The target is a pyrroline-5-carboxylate reductase catalytic N-terminal domain-containing protein from Flavobacteriales.

Target sequence: MKIAIIGCGWVGKKLAEYLTGKGHHVIATTTSPDKIQELKTVAAEVHLLDFSKDSETEFLNDMDAAIFSMPISQSSWFKGFEEMQNSFPKTILFSSTGIYPHENRIFTEKDTTDLRPDIAAAEKTVREKYPQTNILRFGGLMGGERSLHNFFRNKEISNPEKRVNYIHYEDILAIVELLLNSDKSSEIYNIVAPEHPTMGEILNGEDGKSGDSYDSGQRIISSELLIREFNYTFLHPDPKFFNP

Starting nanobody, numbered sequentially along the chain: EVQLVESGGGLVQPGGSLRLSCAASGFTITTSVMSWVRQAPGKGLEWIGRITLFGSTSYNPSLKSLVTISRDNSKNTLYLQMNSLRAEDTATYYCARPAPGSTSTYLTVSGLGYWGQGTTVTVSS

The predicted pose of the binder on its target:
């Protein structure tokens, strides 16, 4: 396939490397000139593209798919994005479970009230232009150089009983490929590891409660829709074991 | 047809090192999770570790300091490097991969549907 990764950041680079290694023709974009050489090691083409400026997008013509990974909490790219003249048969948006309110309950993709306005606006902007877009709402991105042990190595844990909503980047790569090969369109999926240990369990080796009742006063993002629709088995189902 | 053939087993002295190989055919090893499992005489199966299709490795915590999993994609071959071997590491060593529609997760042999015949490692002075 010919695949565009628009706004190629940390996970986008890993995705570009994976898809290129599978024989796809990957085009990556960045707003940062200093990232071009790095991205050229993992993509067939790399282009500067900043939707807040006048930008040519003809290089995106005749793509089989586009993956939109613009900063989901920013609106600076909206106008340029809306003016883009390209058509794509398949589109995927990288969004965030940060869209859900800070309430202690289980959230699913059916929860549409009190959504965070900036993220909701970004999802709407993309979906109005490309109605076929599948929206992936990621939990906290982890894996590789991103580890909770490294982040908290010398810091106090303010809430060791808090359960986490994290996703390992390798599962993001697997799920994106799954969607690129699917006929699903216009869906929203929460992309979160199915296990939700506490911060204490991850960082201090503490044992959690016996039994798996996650609805007892915790904010939990459910990925059950993805699991059911694709029969998906996570490579990294439990954030306790994200670090080797 | 999927086949996995382990090799490199044998007799080794305590404190020694050994590298086991698993030659894969009928599939490309970078399309699957690949696992190492062992069985000591008279014991149950013990998961050693795995490498994901993306190259990330995970190990049984009790074995982590003793083992390293790698692969050579050009040879379609999986490796298990074992160091500082002890008598309790005497076992038959298997490479395995998930059955279609399954994934091998951390600390489990569940979902592993294709196995080699194994190679025997004996640690004895």
């Amino acid at each position: 396939m010919k695949i565009a990764i628009i706004g190629c950041g940390w996970v986008g680079k890993k995705l570009a490397e994976y898809l290129t290694g599978k024989g796809h023709h990957v085009i990556a974009t960045t707003t940062s000139p200093d990232k071009i050489q790095e991205l050229k090691t993992v993509a067939a083409e790399v282009h500067l593209l900043d939707f807040s400026k006048d930008s040519e997008t003809e290089f995106l013509n005749d793509m089989d798919a586009a993956i939109f990974s613009m900063p989901i909490s920013q609106s600076s790219w909206f106008k340029g994005f809306e003016e883009m003249q390209n058509s794509f048969p398949k589109t995927i948006l990288f969004s965030s479970t940060g869209i859900y309110p800070h309430e202690n309950r289980i959230f699913t993709e059916k929860d549409t009230t009190d959504l965070r306005p900036d993220i909701a606006a970004a999802e709407k902007t993309v979906r109005e232009k490309y109605p076929q877009t599948n929206i992936l709402r990621f939990g906290g991105l982890m894996g590789g150089e991103r580890s909770l042990h490294n982040f908290f190595r010398n810091k106090e844990i303010s809430n060791p009983e808090k359960r986490v909503n994290y996703i390992h980047y390798e599962d993001i790569l697997a799920i994106v490929e799954l969607l690129l090969n699917s006929d699903k369109s216009s869906e929203i999926y929460n992309i979160v590891a199915p296990e939700h240990p506490t911060m204490g369990e991850i960082l201090n080796g503490e044992d959690g409660k016996s039994g798996d009742s996650y609805d007892s006063g915790q904010r939990i993002i459910s990925s059950e829709l993805l699991i059911r629709e694709f029969n998906y088995t996570f490579l990294h189902p439990d954030p306790k074991f994200f670090n080797p | 047809e999927v086949q996995l053939v382990e090799s490199g087993g044998g007799l080794v002295q305590p404190g020694g090192s050994l590298r086991l190989s698993c030659a894969a055919s009928g599939f490309t090893i970078t399309t699957s999770v690949m696992s190492w499992v062992r069985q000591a005489p008279g014991k149950g199966l013990e998961w050693i570790g795995r490498i994901t299709l993306f190259g990330s490795t995970s190990y049984n915590p009790s074995l982590k300091s003793l083992v390293t999993i790698s692969r050579d994609n050009s040879k379609n071959t999986l490796y298990l490097q074992m160091n500082s071997l002890r008598a309790e590491d005497t076992a038959t060593y298997y490479c395995a991969r998930p059955a279609p529609g399954s994934t091998s997760t951390y600390l489990t042999v569940s979902g592993l549907g294709y196995w080699g015949q194994g190679t025997t490692v004996t640690v004895s002075s």

All structures and effects on binding described here are computed predictions, and none has been tested by experiment.

The first trial changes the binder's threonine 31 to isoleucine in CDR1 and serine 104 to alanine in CDR3. Neither original residue keeps a steady contact with the target. By the model, the variant is less likely to bind than the starting design, which remains the parent (the best design so far). No reliable pose emerges, so contacts cannot explain the drop.

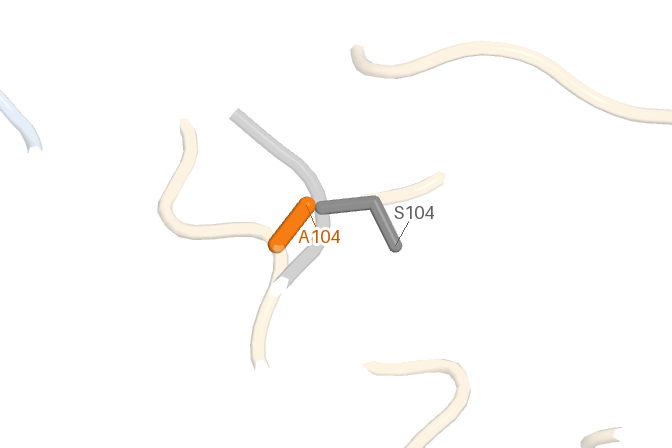
Serine 104 to alanine, overlaid on the parent's pose, with the old side chain gray, the new one orange and no target residue near enough to appear in blue. These views use one predicted model apiece and draw its polar contacts as dashes; the text counts only contacts that most of the models share.

Trial 2 changes threonine 57 to isoleucine in CDR2, where the threonine only grazes the target's Pro244. The predicted chance of binding is about the same, and the parent stays. Isoleucine also just grazes Pro244, so its extra hydrophobic surface probably goes unused.

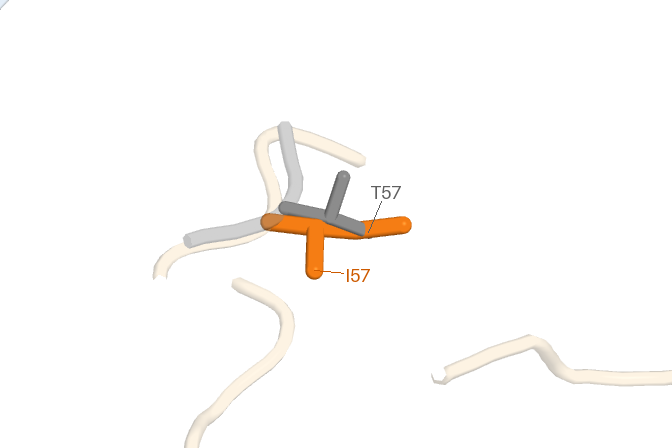
Threonine 57 to isoleucine, with no target residue near enough to draw.

Trial 3 takes threonine 31 to isoleucine alone, again replacing a residue with no lasting target contact. The model finds this variant less likely to bind, and it is dropped. Its pose is uncertain and the cause unclear, but the mutation is unfavorable in this parent even with Ser104 intact.

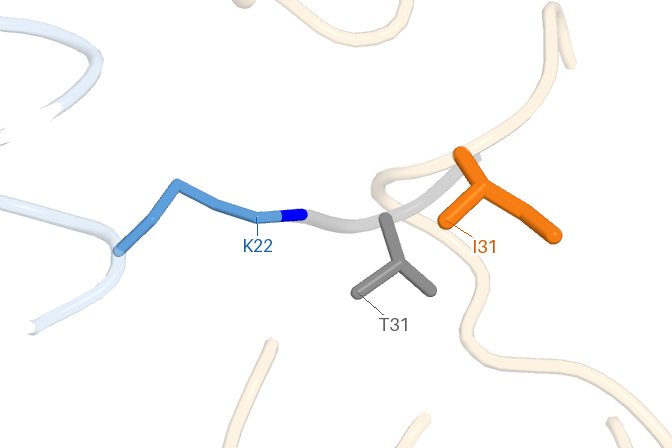
Threonine 31 to isoleucine, shown with the target's Lys22.

Trial 4 changes tyrosine 106 to arginine in CDR3, replacing a ring that rests against the target's Phe241. Binding becomes less likely in the model, so the tyrosine is kept. The variant cannot be placed with confidence. A flexible, charged side chain is plausibly a poor substitute for an aromatic one beside phenylalanine.

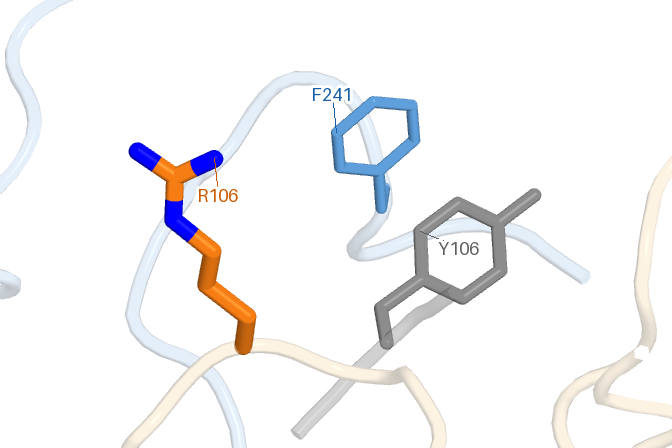
Tyrosine 106 to arginine, overlaid on the parent's pose, with the target's Phe241.

Trial 5 pairs two CDR1 mutations, isoleucine 29 to serine and threonine 31 to isoleucine. Neither old residue touches the target consistently. The pair is more likely to bind, by the model, and becomes the parent. Ser29 makes no steady contact, but Ile31 now packs against the target's Ala174, and the pose shifts. The binder's Val33 meets the target's Leu235, while Pro98 and the backbone of Ala99 engage the target's Thr233, by packing and a hydrogen bond respectively. In exchange, the binder loses hydrogen bonds from its Ser56 backbone to Glu170 and from its framework Lys64 to the Pro244 backbone, and its Thr103 leaves Thr233.

Since Ile31 alone is unfavorable, Ser29 makes the difference, perhaps by letting CDR1 settle so that the isoleucine can reach the target's helix. Ser29 is not tried alone, so Ile31's share of the gain is unknown.

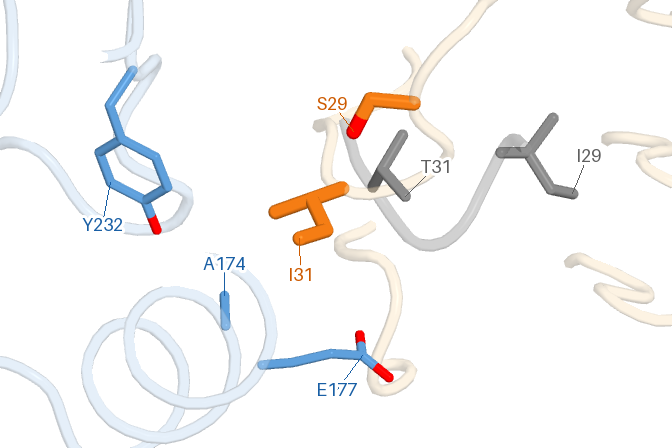
Isoleucine 29 to serine and threonine 31 to isoleucine, with the old binder overlaid on the new pose beside the target's Ala174, Glu177 and Tyr232.

Trial 6 changes glycine 101 to alanine and threonine 103 to glutamate in CDR3. The glycine's backbone hydrogen bonds to the target's Asn231 backbone and to Thr233, and the threonine lies against the target's Pro194. The model rates the variant far less likely to bind, and neither mutation is kept. There is no dependable pose. A methyl group could disturb the closely fitted backbone, or a charge could be unwelcome beside proline, but this trial cannot separate the two.

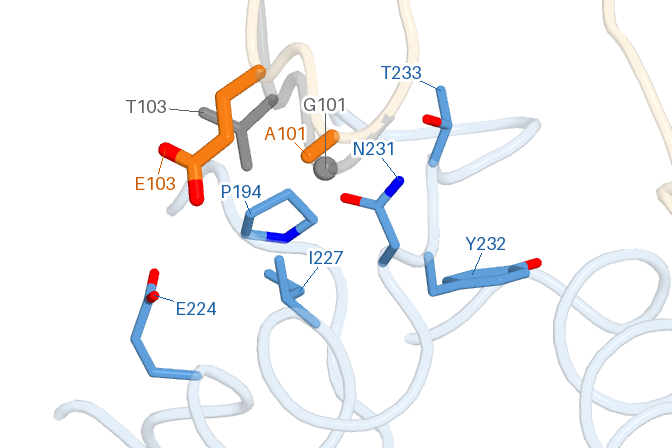
Glycine 101 to alanine and threonine 103 to glutamate, with the target's Pro194, Glu224, Ile227, Asn231, Tyr232 and Thr233.

Trial 7 combines threonine 52 to tyrosine in CDR2 with threonine 103 to tyrosine. Thr52 hydrogen bonds to the target's Glu170 and packs against Leu235 and His236, while Thr103 touches the target's Pro194. Predicted binding is far less likely, and the parent stands. The model settles on no clear pose. A large ring may not fit where Thr52 makes its short polar contact, although either mutation could be responsible.

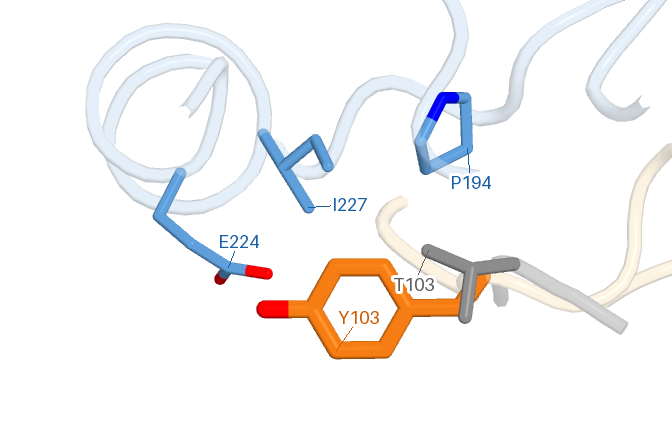
Threonine 103 to tyrosine, overlaid on the parent's pose, with the target's Pro194, Glu224 and Ile227.

Trial 8 changes serine 56 to tyrosine in CDR2. In this parent the serine hydrogen bonds to the target's Glu170. This one mutation leaves the design far less likely to bind in the model, and it is discarded. No trustworthy pose results. Tyrosine also has a hydroxyl, but holds it much farther from the backbone, so it probably loses the bond and crowds the site.

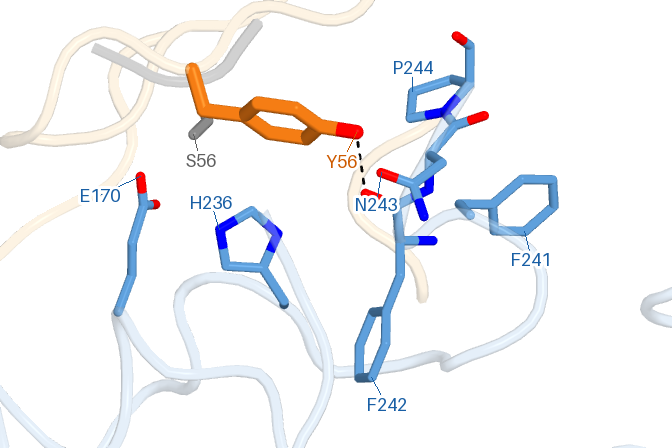
Serine 56 to tyrosine, with the target's Glu170, His236, Phe241, Phe242, Asn243 and Pro244.

Trial 9 changes serine 58 to leucine, also in CDR2, where the serine only brushes the target's Pro244. By the model, the variant is far more likely to bind, and it becomes the parent. Leu58 packs against both Phe241 and Pro244 of the target. Their nonpolar rings likely offer a patch that leucine can cover and that serine is too short and polar to use.

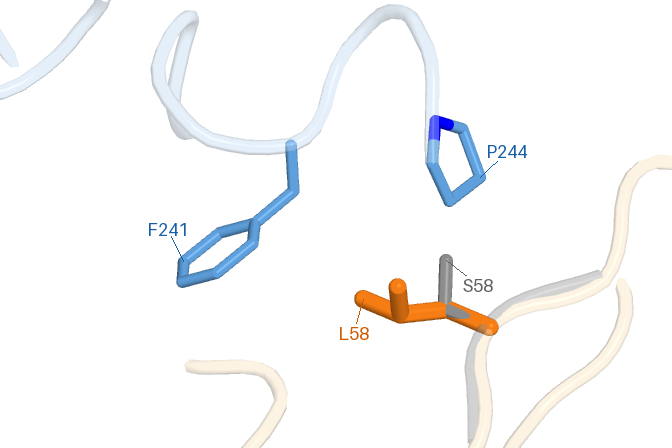
Serine 58 to leucine, with the target's Phe241 and Pro244.

Trial 10 changes glycine 101 to leucine, at the CDR3 position whose backbone bonds to the target's Asn231 and Thr233. The modeled likelihood of binding falls sharply, so glycine stays. Leucine keeps the bond to Thr233 and packs against Asn231, but the bond between the two backbones is gone. The binder's Pro98 and Ala99 also lose hold of Thr233, and its Thr52 separates from the target's Leu235. A side chain here seems to keep the loop from lying close to the target, which would also fit the alanine variant of trial 6.

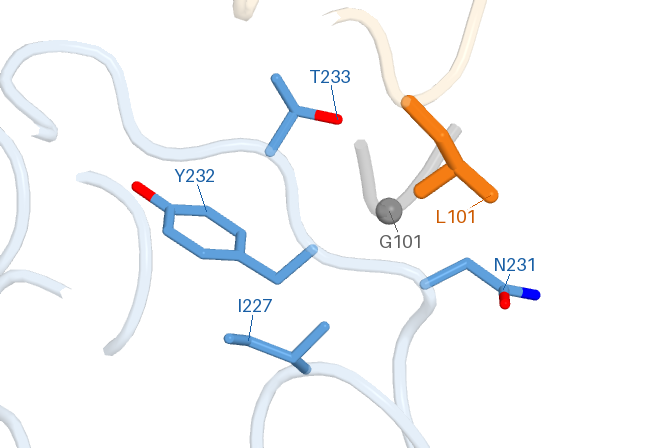
Glycine 101 to leucine, with the target's Ile227, Asn231, Tyr232 and Thr233.

Trial 11 changes serine 102 to asparagine in CDR3, where the serine has only a glancing contact with the target's Thr233. The model finds binding about equally likely, and the parent is retained. Asparagine's contact is just as marginal, suggesting that this side chain contributes little.

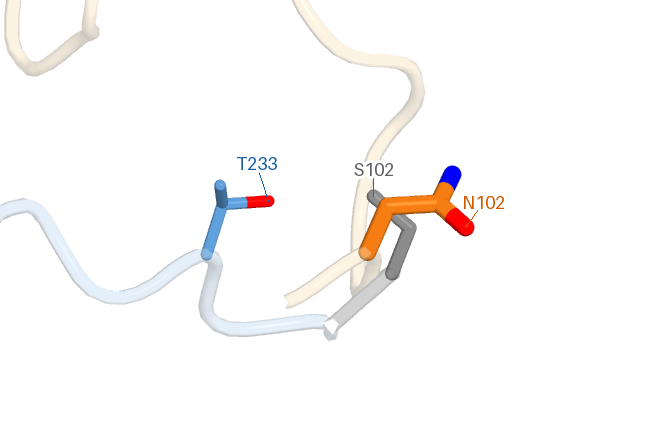
Serine 102 to asparagine, with the target's Thr233.

Trial 12 changes leucine 53 to phenylalanine in CDR2. The leucine scarcely reaches the target's Tyr18. The result is more likely to bind, by the model, and is carried forward as the parent. Phe53 packs against Tyr18, and the binder's Ile31 gains contacts with the target's Glu177 and Leu235. The longer, flat side chain probably closes a gap and gives the tyrosine an aromatic partner.

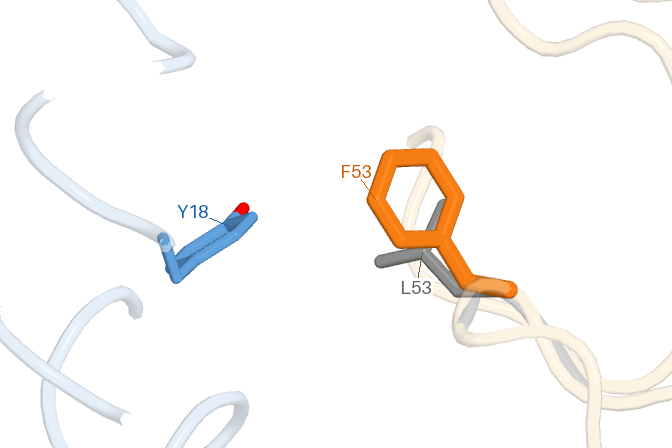
Leucine 53 to phenylalanine, with the target's Tyr18.

Trial 13 changes serine 102 to glycine. In the current parent, the serine's backbone hydrogen bonds to the target's Thr233. The predicted likelihood of binding is essentially unchanged, and serine stays. Glycine makes the same bond, which needs no side chain, and that may explain why it is tolerated much as asparagine is.

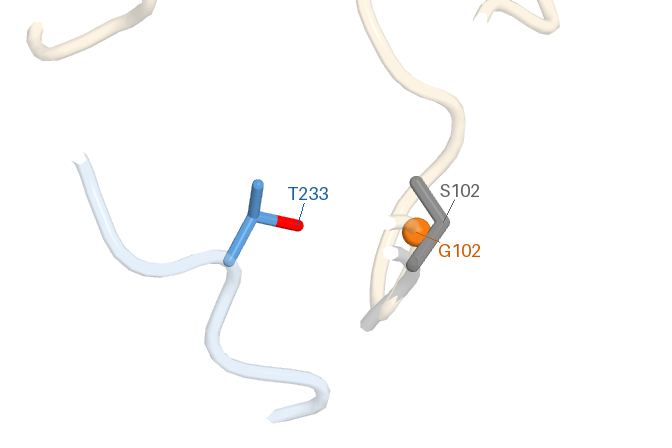
Serine 102 to glycine, with the target's Thr233.

Trial 14 joins valine 33 to leucine in CDR1 with phenylalanine 54 to leucine in CDR2. The valine touches the target's Leu235, and the phenylalanine sits among the target's Tyr18, Glu170, Leu173 and Leu235. In the model the pair is far less likely to bind, and it is set aside. Leu33 still touches Leu235, but Leu54 reaches only Tyr18 and Glu170. The binder's Phe53 gains a contact with Leu235, while its Ile31 loses one. An underfilled hydrophobic site at position 54 is a plausible cause, though neither mutation is tried alone.

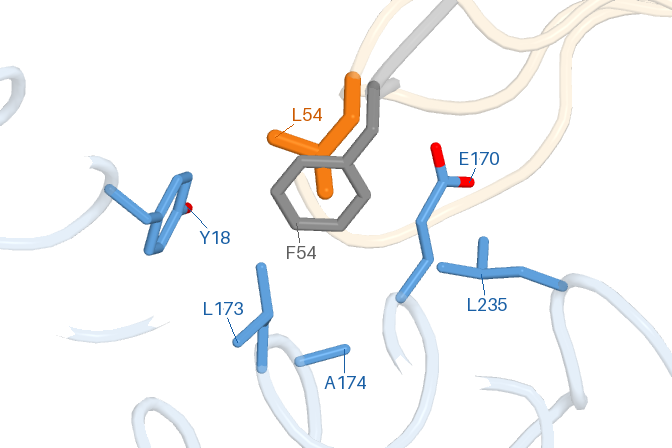
Phenylalanine 54 to leucine, with the target's Tyr18, Glu170, Leu173, Ala174 and Leu235.

Trial 15 changes serine 32 to threonine in CDR1, where the serine skims the target's Leu235. The variant is about as likely to bind as the parent, by the model, and is not adopted. Threonine likewise only skims Leu235, and the binder's Ile31 loses its contact there. The added methyl group apparently finds nothing useful to cover.

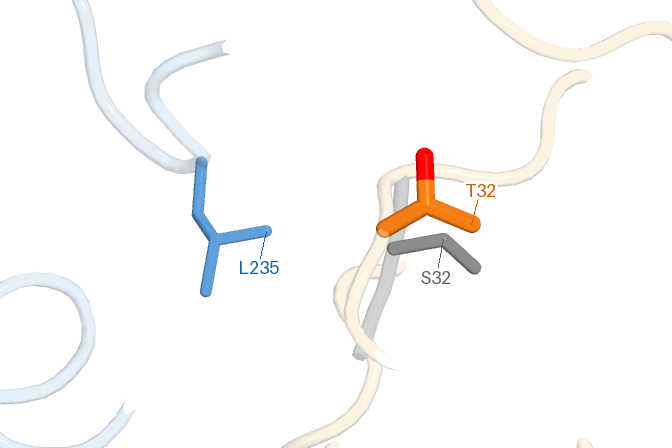
Serine 32 to threonine, with the target's Leu235.

The best design is the parent from trial 12, which carries isoleucine 29 to serine, threonine 31 to isoleucine, leucine 53 to phenylalanine and serine 58 to leucine. The model is confident in its interface and rates it far more likely to bind than the starting design.

Final sequence: EVQLVESGGGLVQPGGSLRLSCAASGFTSTISVMSWVRQAPGKGLEWIGRITFFGSTLYNPSLKSLVTISRDNSKNTLYLQMNSLRAEDTATYYCARPAPGSTSTYLTVSGLGYWGQGTTVTVSS

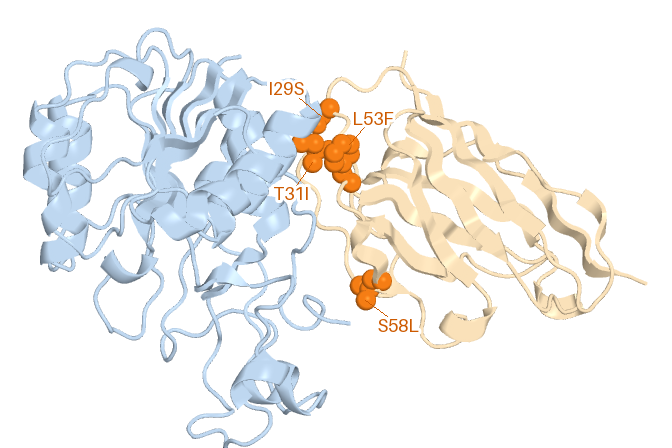
The final complex, with the target pale blue, the binder pale orange and the side chains that differ from the start as orange spheres.

Against this target, the predictions favor nonpolar side chains long enough to reach nearby rings: leucine at binder position 58 for Phe241 and Pro244, phenylalanine at 53 for Tyr18, and the aromatic tyrosine at 106 for Phe241. They favor keeping the binder's Phe54 and Val33 around the target's Leu235, and using Ile31 together with Ser29. The target's Glu170 appears best served by small hydroxyl residues, Ser56 and probably Thr52, while Gly101 seems to let the CDR3 backbone bond along the target's Asn231 and Thr233. The substitutions tried at binder positions 32, 57 and 102 make little predicted difference. The model disfavors bulk at 56 and 101 and arginine at 106, and, on the weaker evidence of paired mutations, a smaller residue at 54 or larger ones at 52 and 103.